Researcher: The target is Cytotoxin, a bacterial protein, with this sequence: MKIVRTDAFKKDFEKLPKTIQEKFEKKIILFISNIKHPSLRVKKMKGHKNRWEASIDMFYRFTFEIHQDFYLFRRIGPHDDVLKRL
The starting minibinder, which serves as the first template, is: QSLSKHIKSNPKNRKYAKDLAKEVKKLEKKGASEKKIEDLFLSFLEKVRAKNQNILFKIIPKVKKIIAEVLKKGKKGTLAAKILAVLLEDQ

Computed backbone of the complex, before any changes:
């Protein structure tokens, strides 16, 4: 397994506060270790076959697709922004 | 880059790896759970700020498997050395 990032994700990430970028670094270690870790709050997004969201904290999320050989990270940011931009 | 080079090239990360080995030996002697030793290892990865997630997809499952195998059937006192071997190998 590996992680691939969209150009949109890369741009979203650079706009985040530094503290949120650092929280994401820690969350991604948990994600790699156990995607079912309770603090990630992973859930499938309504209306799409292959869209998932995970929590960075109470207010920030990232979205991804699950493929056989990789995760595609699509968007990252405040919860409401991520839900609008899938 | 490789996690091995990231650890070896930085004195702080070399110290963190040394501390990891010490704490793993301590927890193994105390009969700590697989989960507790696993959490210690993940905390080490956070401390060294391991950034190459694709290398982490290789390393984390390997180390988790080693912890499980050594605690179940492994030789006493070998866990720290086995974890360091994985971390310090070229990736």
């Amino acid at each position: 397994m590996k992680i691939v990032r969209t150009d949109a994700f890369k741009k979203d990430f650079e706009k985040l506060p530094k503290t949120i970028q650092e929280k994401f670094e820690k969350k991604i270690i948990l994600f790699i270790s156990n995607i079912k870790h309770p603090s990630l709050r992973v859930k499938k997004m309504k209306g799409h076959k292959n869209r998932w969201e995970a929590s960075i904290d109470m207010f920030y999320r990232f979205t991804f697709e699950i493929h056989q050989d990789f995760y595609l990270f699509r968007r990252i940011g405040p919860h409401d922004d991520v839900l609008k931009r899938l | 880059q490789s996690l091995s080079k990231h650890i070896k090239s930085n004195p702080k990360n070399r110290k963190y790896a040394k501390d990891l080995a010490k704490e793993v030996k301590k927890l193994e002697k105390k009969g700590a759970s697989e989960k507790k030793i696993e959490d210690l290892f993940l905390s080490f990865l956070e401390k060294v700020r391991a950034k190459n997630q694709n290398i982490l997809f290789k390393i984390i499952p390997k180390v988790k498997k080693i912890i499980a195998e050594v605690l179940k059937k492994g030789k006493k006192g070998t866990l720290a050395a086995k974890i360091l071997a994985v971390l310090l190998e070229d990736q």
Every structure and binding effect discussed here is computed; none has been measured. What happens with L45H and Q53A together?

Modeller: In the template, L45 on helix 3 packs against the target's I29, and Q53 on helix 4 lies against the target's I3, I28 and I32. The double mutant scores far below the template, which stays as it is. The model no longer places the binder dependably, so no new contacts can be read. A likely reason is lost nonpolar contact, since histidine is more polar than leucine and alanine is small.

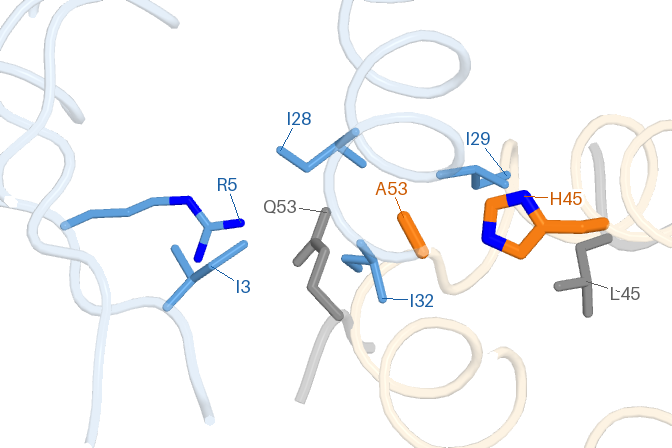
Q53A and L45H laid onto the template's pose, with old side chains gray, new ones orange and the target's I3, R5, I28, I29 and I32 blue. Here and below, any dashes link polar atoms that lie close in one sampled model; some don't hold up in repeat predictions, and the text doesn't count them.

Researcher: And E38R with L45M?

Modeller: E38, on helix 3, has no steady contact with the target, while L45 packs on the target's I29. This pair is computed to be strongly unfavorable, and the template is kept. R38 still has no steady partner, and M45 makes only slight contact with I29. The weakened packing at 45 is the likelier cause, though R38 can't be ruled out.

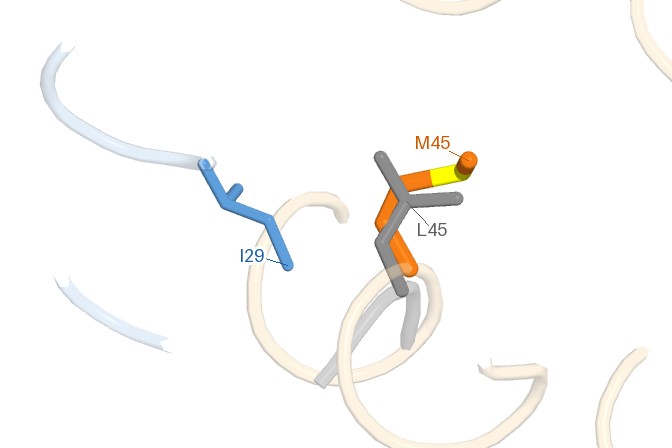
L45M beside the target's I29.

Researcher: Next, E46D and K64L.

Modeller: E46 on helix 3 rests against the target's K26 and I29. K64, near the far end of helix 4, hydrogen-bonds to the target's S33, both side chain and backbone. The replacements are predicted to destabilize the complex badly, so the template is unchanged. No reliable placement emerges. Leucine can't form the hydrogen bonds that K64 makes, which may explain part of the loss.

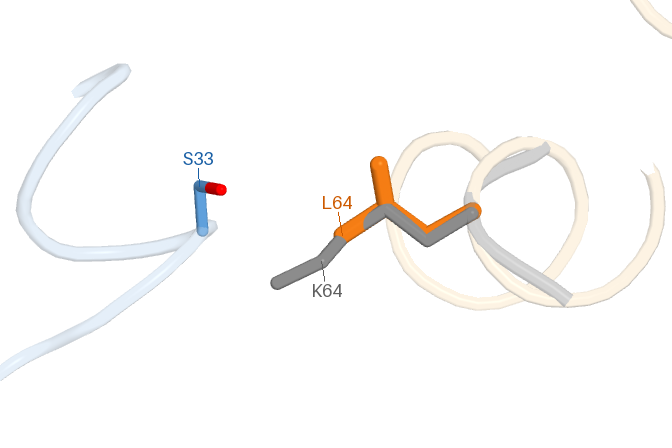
K64L laid onto the template's pose, beside the target's S33.

Researcher: What about a triple mutant with L45A, E46K and L56R?

Modeller: L45 touches the target's I29, E46 touches its K26 and I29, and L56 on helix 4 packs on its I32. The triple mutant falls far below the template in the predictions and is dropped. Its binding pose is lost. Probably the added positive charges hurt: K46 would sit near the target's K26, and R56 near the nonpolar I32. The trial can't divide the blame.

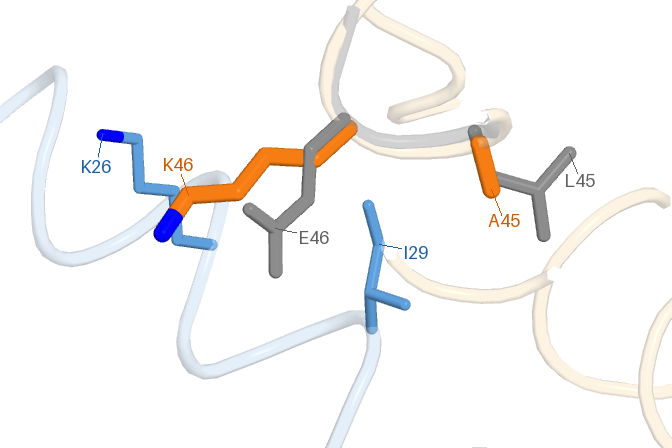
E46K and L45A laid onto the template's pose, near the target's K26 and I29.

Researcher: L56M with F57R?

Modeller: Both are on helix 4. L56 packs on the target's I32, and F57 reaches the target's M1, K2, I3, I32 and Y71. Together the replacements are computed to be highly unfavorable, and the template stands. The contacts of M56 and R57 can't be read with any trust. Arginine brings charge to a largely nonpolar patch that also holds the positive K2, a plausible cause.

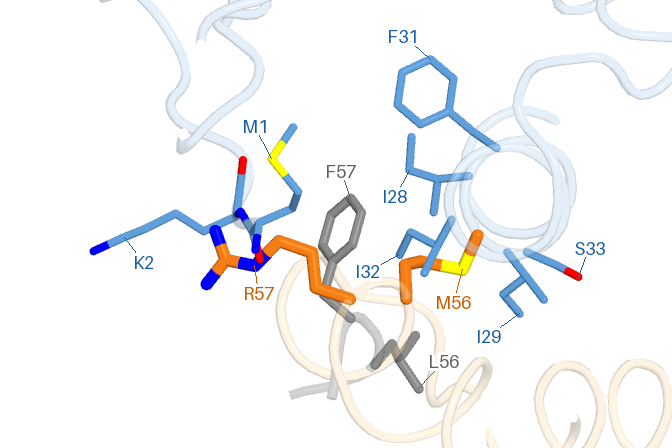
F57R and L56M laid onto the template's pose, with the target's M1, K2, I28, I29, F31, I32 and S33.

Researcher: Now L42A, E46Y and L56E.

Modeller: L42 on helix 3 packs on the target's I29 and S33, E46 on its K26 and I29, and L56 on its I32. This mutant is predicted to destabilize the complex severely; the template remains. Again the model gives no dependable pose. A42 offers less surface than leucine and E56 puts a charge beside I32, so either could contribute, and Y46 isn't cleared.

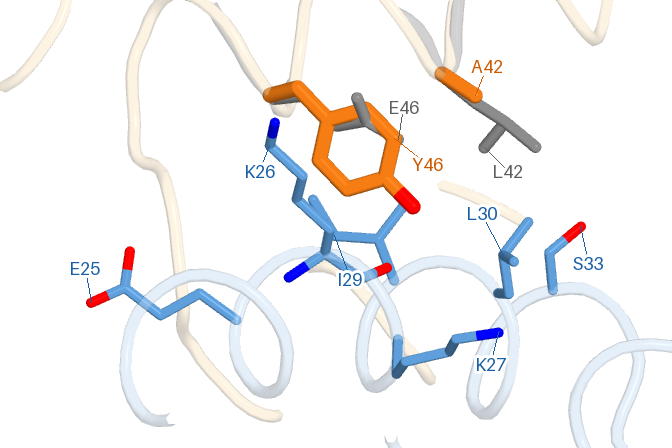
E46Y and L42A laid onto the template's pose, near the target's E25, K26, K27, I29, L30 and S33.

Researcher: How does L42R with R49T do?

Modeller: L42 packs on the target's I29 and S33. R49, in the loop between helices 3 and 4, forms a salt bridge with the target's E25. The pair scores far below the template and isn't carried forward. Where the mutant would sit is unclear. Threonine has no charge to pair with E25, and R42 would set one against I29; both changes probably cost binding in the model.

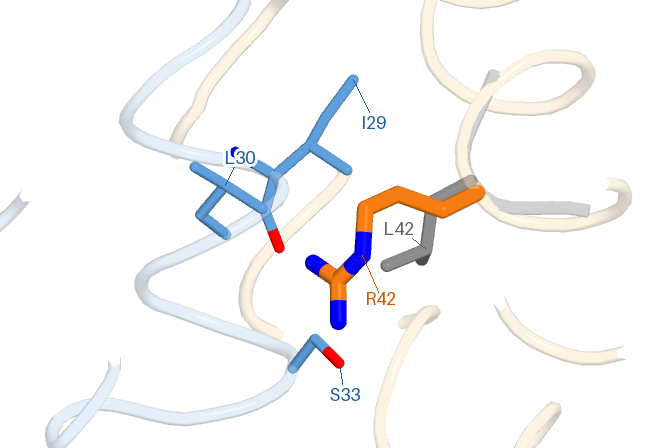
L42R laid onto the template's pose, near the target's I29, L30 and S33.

Researcher: And R49L alongside N54Y?

Modeller: R49 pairs with the target's E25. N54, on helix 4, packs on the target's K2 and hydrogen-bonds to the backbone of its I3. A large predicted loss follows, and the template holds. No trustworthy contacts remain to describe. Leucine can't keep the salt bridge, which is a likely factor; the share due to Y54 is unknown.

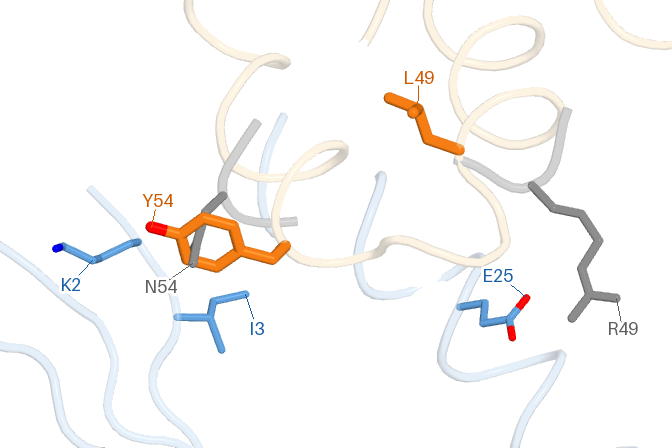
N54Y and R49L laid onto the template's pose, near the target's K2, I3 and E25.

Researcher: Try L42M and K64T.

Modeller: L42 lies on the target's I29 and S33, and K64 hydrogen-bonds to that same S33. The double mutant is computed to be much less favorable than the template, which is retained. The binder's position becomes uncertain. Threonine is shorter than lysine and may not reach S33, but M42 changes at the same time.

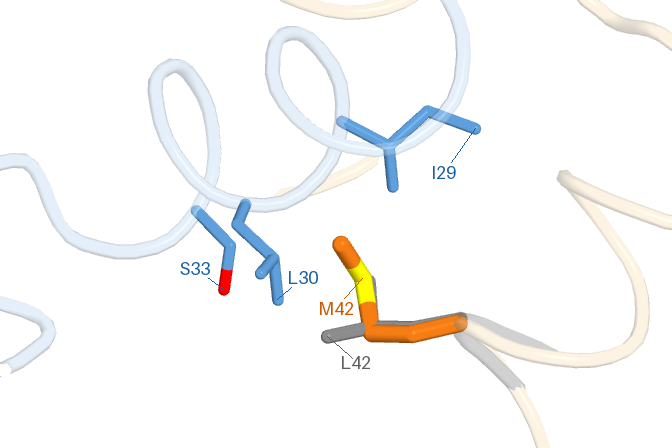
L42M laid onto the template's pose, near the target's I29, L30 and S33.

Researcher: What do L45V, R49N and F57M do together?

Modeller: L45 packs on the target's I29, R49 bridges to its E25, and F57 covers its M1, K2, I3, I32 and Y71. The combination is predicted to be strongly destabilizing, so the template doesn't change. No clear pose comes out. The uncharged N49 gives up the pairing with E25, the simplest partial explanation; the effects of V45 and M57 can't be separated from it.

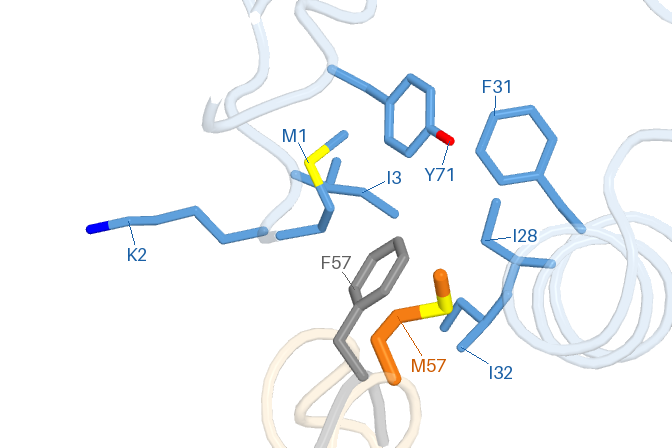
F57M laid onto the template's pose, near the target's M1, K2, I3, I28, F31, I32 and Y71.

Researcher: K5E, F57S and L71A?

Modeller: K5 on helix 1 and L71 on helix 4 have no steady contact with the target. F57 has the broad contact just described. The mutant lands far below the template in the predictions and is set aside. The interface can't be resolved. S57 is the likeliest culprit, being small and polar where the target's I3 and I32 are nonpolar, but the other two replacements aren't excluded.

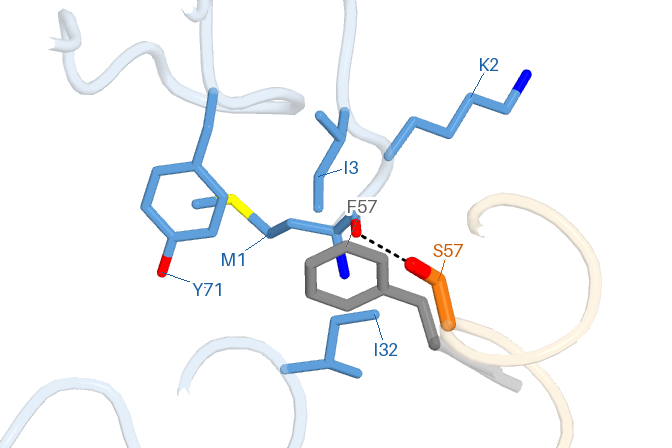
F57S near the target's M1, K2, I3, I32 and Y71.

Researcher: Next come E46M and I60V.

Modeller: E46 packs on the target's K26 and I29, and I60 on helix 4 packs on its I32 and S33. This mutant scores above the template and becomes the new one. M46 keeps both contacts and adds the target's L30, while V60 keeps I32 and S33. Methionine's nonpolar side chain probably suits I29 and L30 better than a charged glutamate, though the two replacements were tested only as a pair.

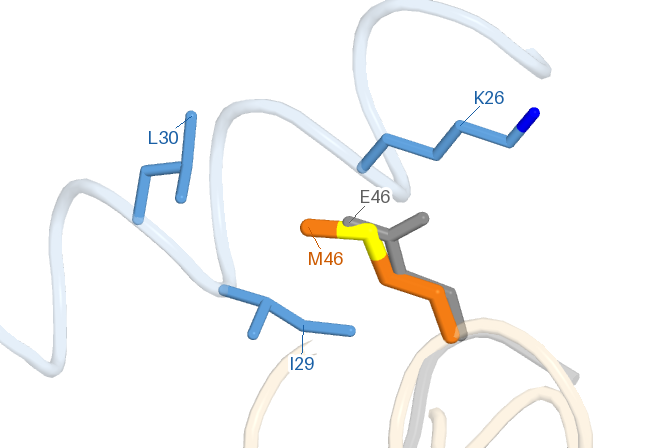
E46M near the target's K26, I29 and L30.

Researcher: On that template, L42F and K64V?

Modeller: L42 packs on the target's I29 and S33, and K64 hydrogen-bonds to S33. The pair is computed to be unfavorable, plainly though not drastically, and the template stays. The binder adopts a different pose. In it, F42 packs on the target's E25, K26 and I29, and V64 on its I29, I32 and S33. Valine can't replace lysine's hydrogen bonds, a possible reason, but the shifted pose blurs any residue-by-residue comparison.

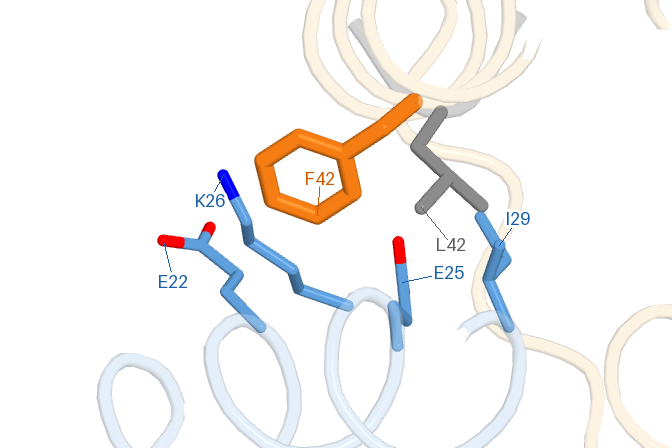
L42F in the new pose, with the old binder laid onto it, near the target's E22, E25, K26 and I29.

Researcher: And R49P, A50T and V60F?

Modeller: R49 forms the salt bridge with the target's E25, its loop neighbor A50 makes only a faint contact with I29, and V60 packs on I32 and S33. The triple mutant is predicted to destabilize the complex greatly, leaving the template in place. Its pose can't be trusted. Proline removes the charge that pairs with E25, a probable contributor; F60 is also much bulkier than valine.

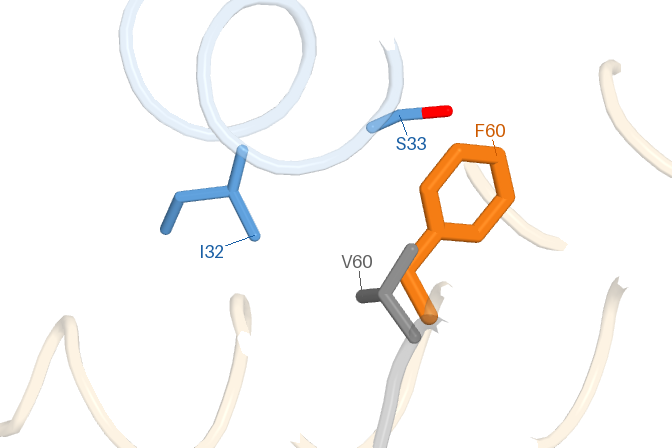
V60F laid onto the template's pose, near the target's I32 and S33.

Researcher: K5E again, now with F57V.

Modeller: K5 has no steady target contact, and F57 packs on the target's M1, K2, I3, I32 and Y71. The pair is computed to be favorable and is carried forward as the new template. V57 keeps only I3 and I32. Nearby, Q53 gains a hydrogen bond to the backbone of I3 and loses its packing on I32. E5 still touches nothing steadily. Fewer contacts with a better result isn't something the contact list explains.

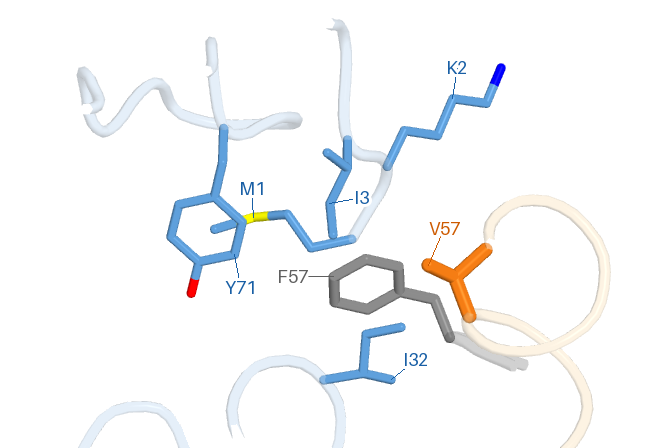
F57V near the target's M1, K2, I3, I32 and Y71.

Researcher: What about Y16K, Q53F and V60I?

Modeller: Y16 on helix 2 has no steady target contact. Q53 packs on the target's I3 and hydrogen-bonds to its R5 and to the backbone of I3, while V60 packs on I32 and S33. The mutant is predicted to stabilize the complex relative to the template, and replaces it. F53 now packs on the target's F24 and I28, and I60 keeps V60's contacts. An aromatic, nonpolar side chain plausibly suits F24 and I28, but K16 and I60 arrived with it.

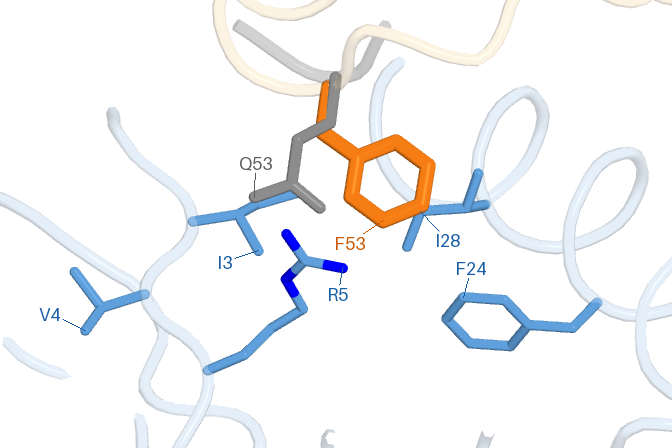
Q53F near the target's I3, V4, R5, F24 and I28.

Researcher: Finally, F53M with I60V?

Modeller: F53 packs on the target's F24 and I28, and I60 on its I32 and S33. The pair scores level with the template, so the template stays. M53 touches the target's I3, R5, F24 and I28, and V60 holds I32 and S33. Both versions put a large nonpolar side chain at 53, which may be why little changes.

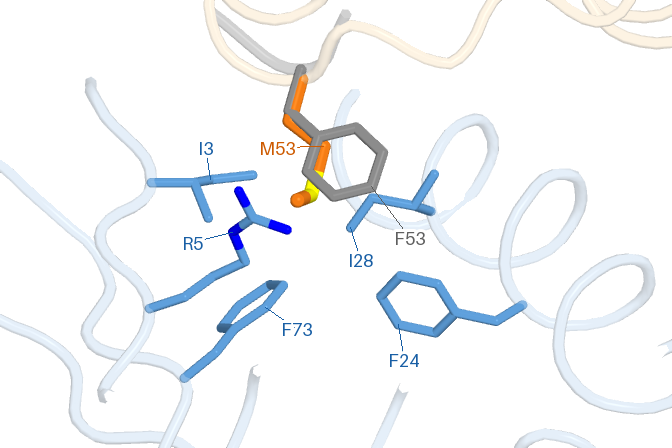
F53M near the target's I3, R5, F24, I28 and F73.

Researcher: Which design is best overall?

Modeller: The last template, which carries K5E, Y16K, E46M, Q53F and F57V, is predicted to bind far better than the starting design: QSLSEHIKSNPKNRKKAKDLAKEVKKLEKKGASEKKIEDLFLSFLMKVRAKNFNILVKIIPKVKKIIAEVLKKGKKGTLAAKILAVLLEDQ

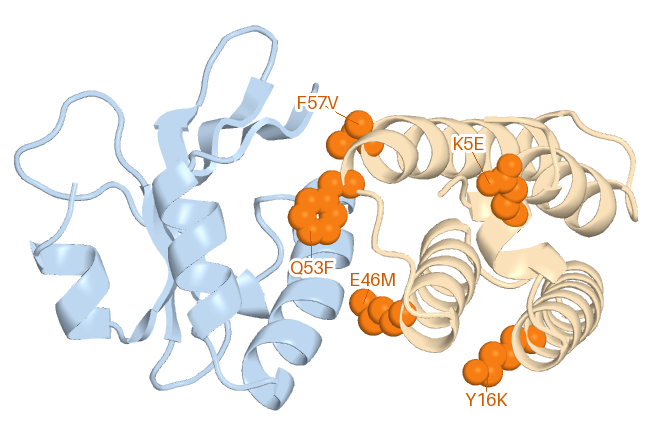
The whole final complex, target pale blue and binder pale orange, with side chains that differ from the start as orange spheres.

Researcher: So what does this target want from a binder?

Modeller: The predictions favor a nonpolar face on helices 3 and 4, set against the target's I29 and I32. Leucine is the best choice seen at 42, 45 and 56; every substitute there came in a losing mutant, even methionine. Position 60 accepts isoleucine or valine, while phenylalanine appeared only in a losing trio.

At 46, methionine is favored over glutamate, and aspartate, lysine and tyrosine all came in losing sets. At 53, a large nonpolar side chain, phenylalanine or methionine, suits F24 and I28; alanine was in a losing pair. At 57, valine is favored, while arginine, serine and methionine sat in losing mutants.

Two polar anchors also matter. R49 faces the target's acidic E22 and E25, and no uncharged replacement held up. K64 hydrogen-bonds to S33, and leucine, threonine and valine all came in losing pairs.

The predictions therefore advise against charge beside I29 or I32, and against giving up R49 or K64. Since every mutant combined replacements, these are leanings for single positions, not proof.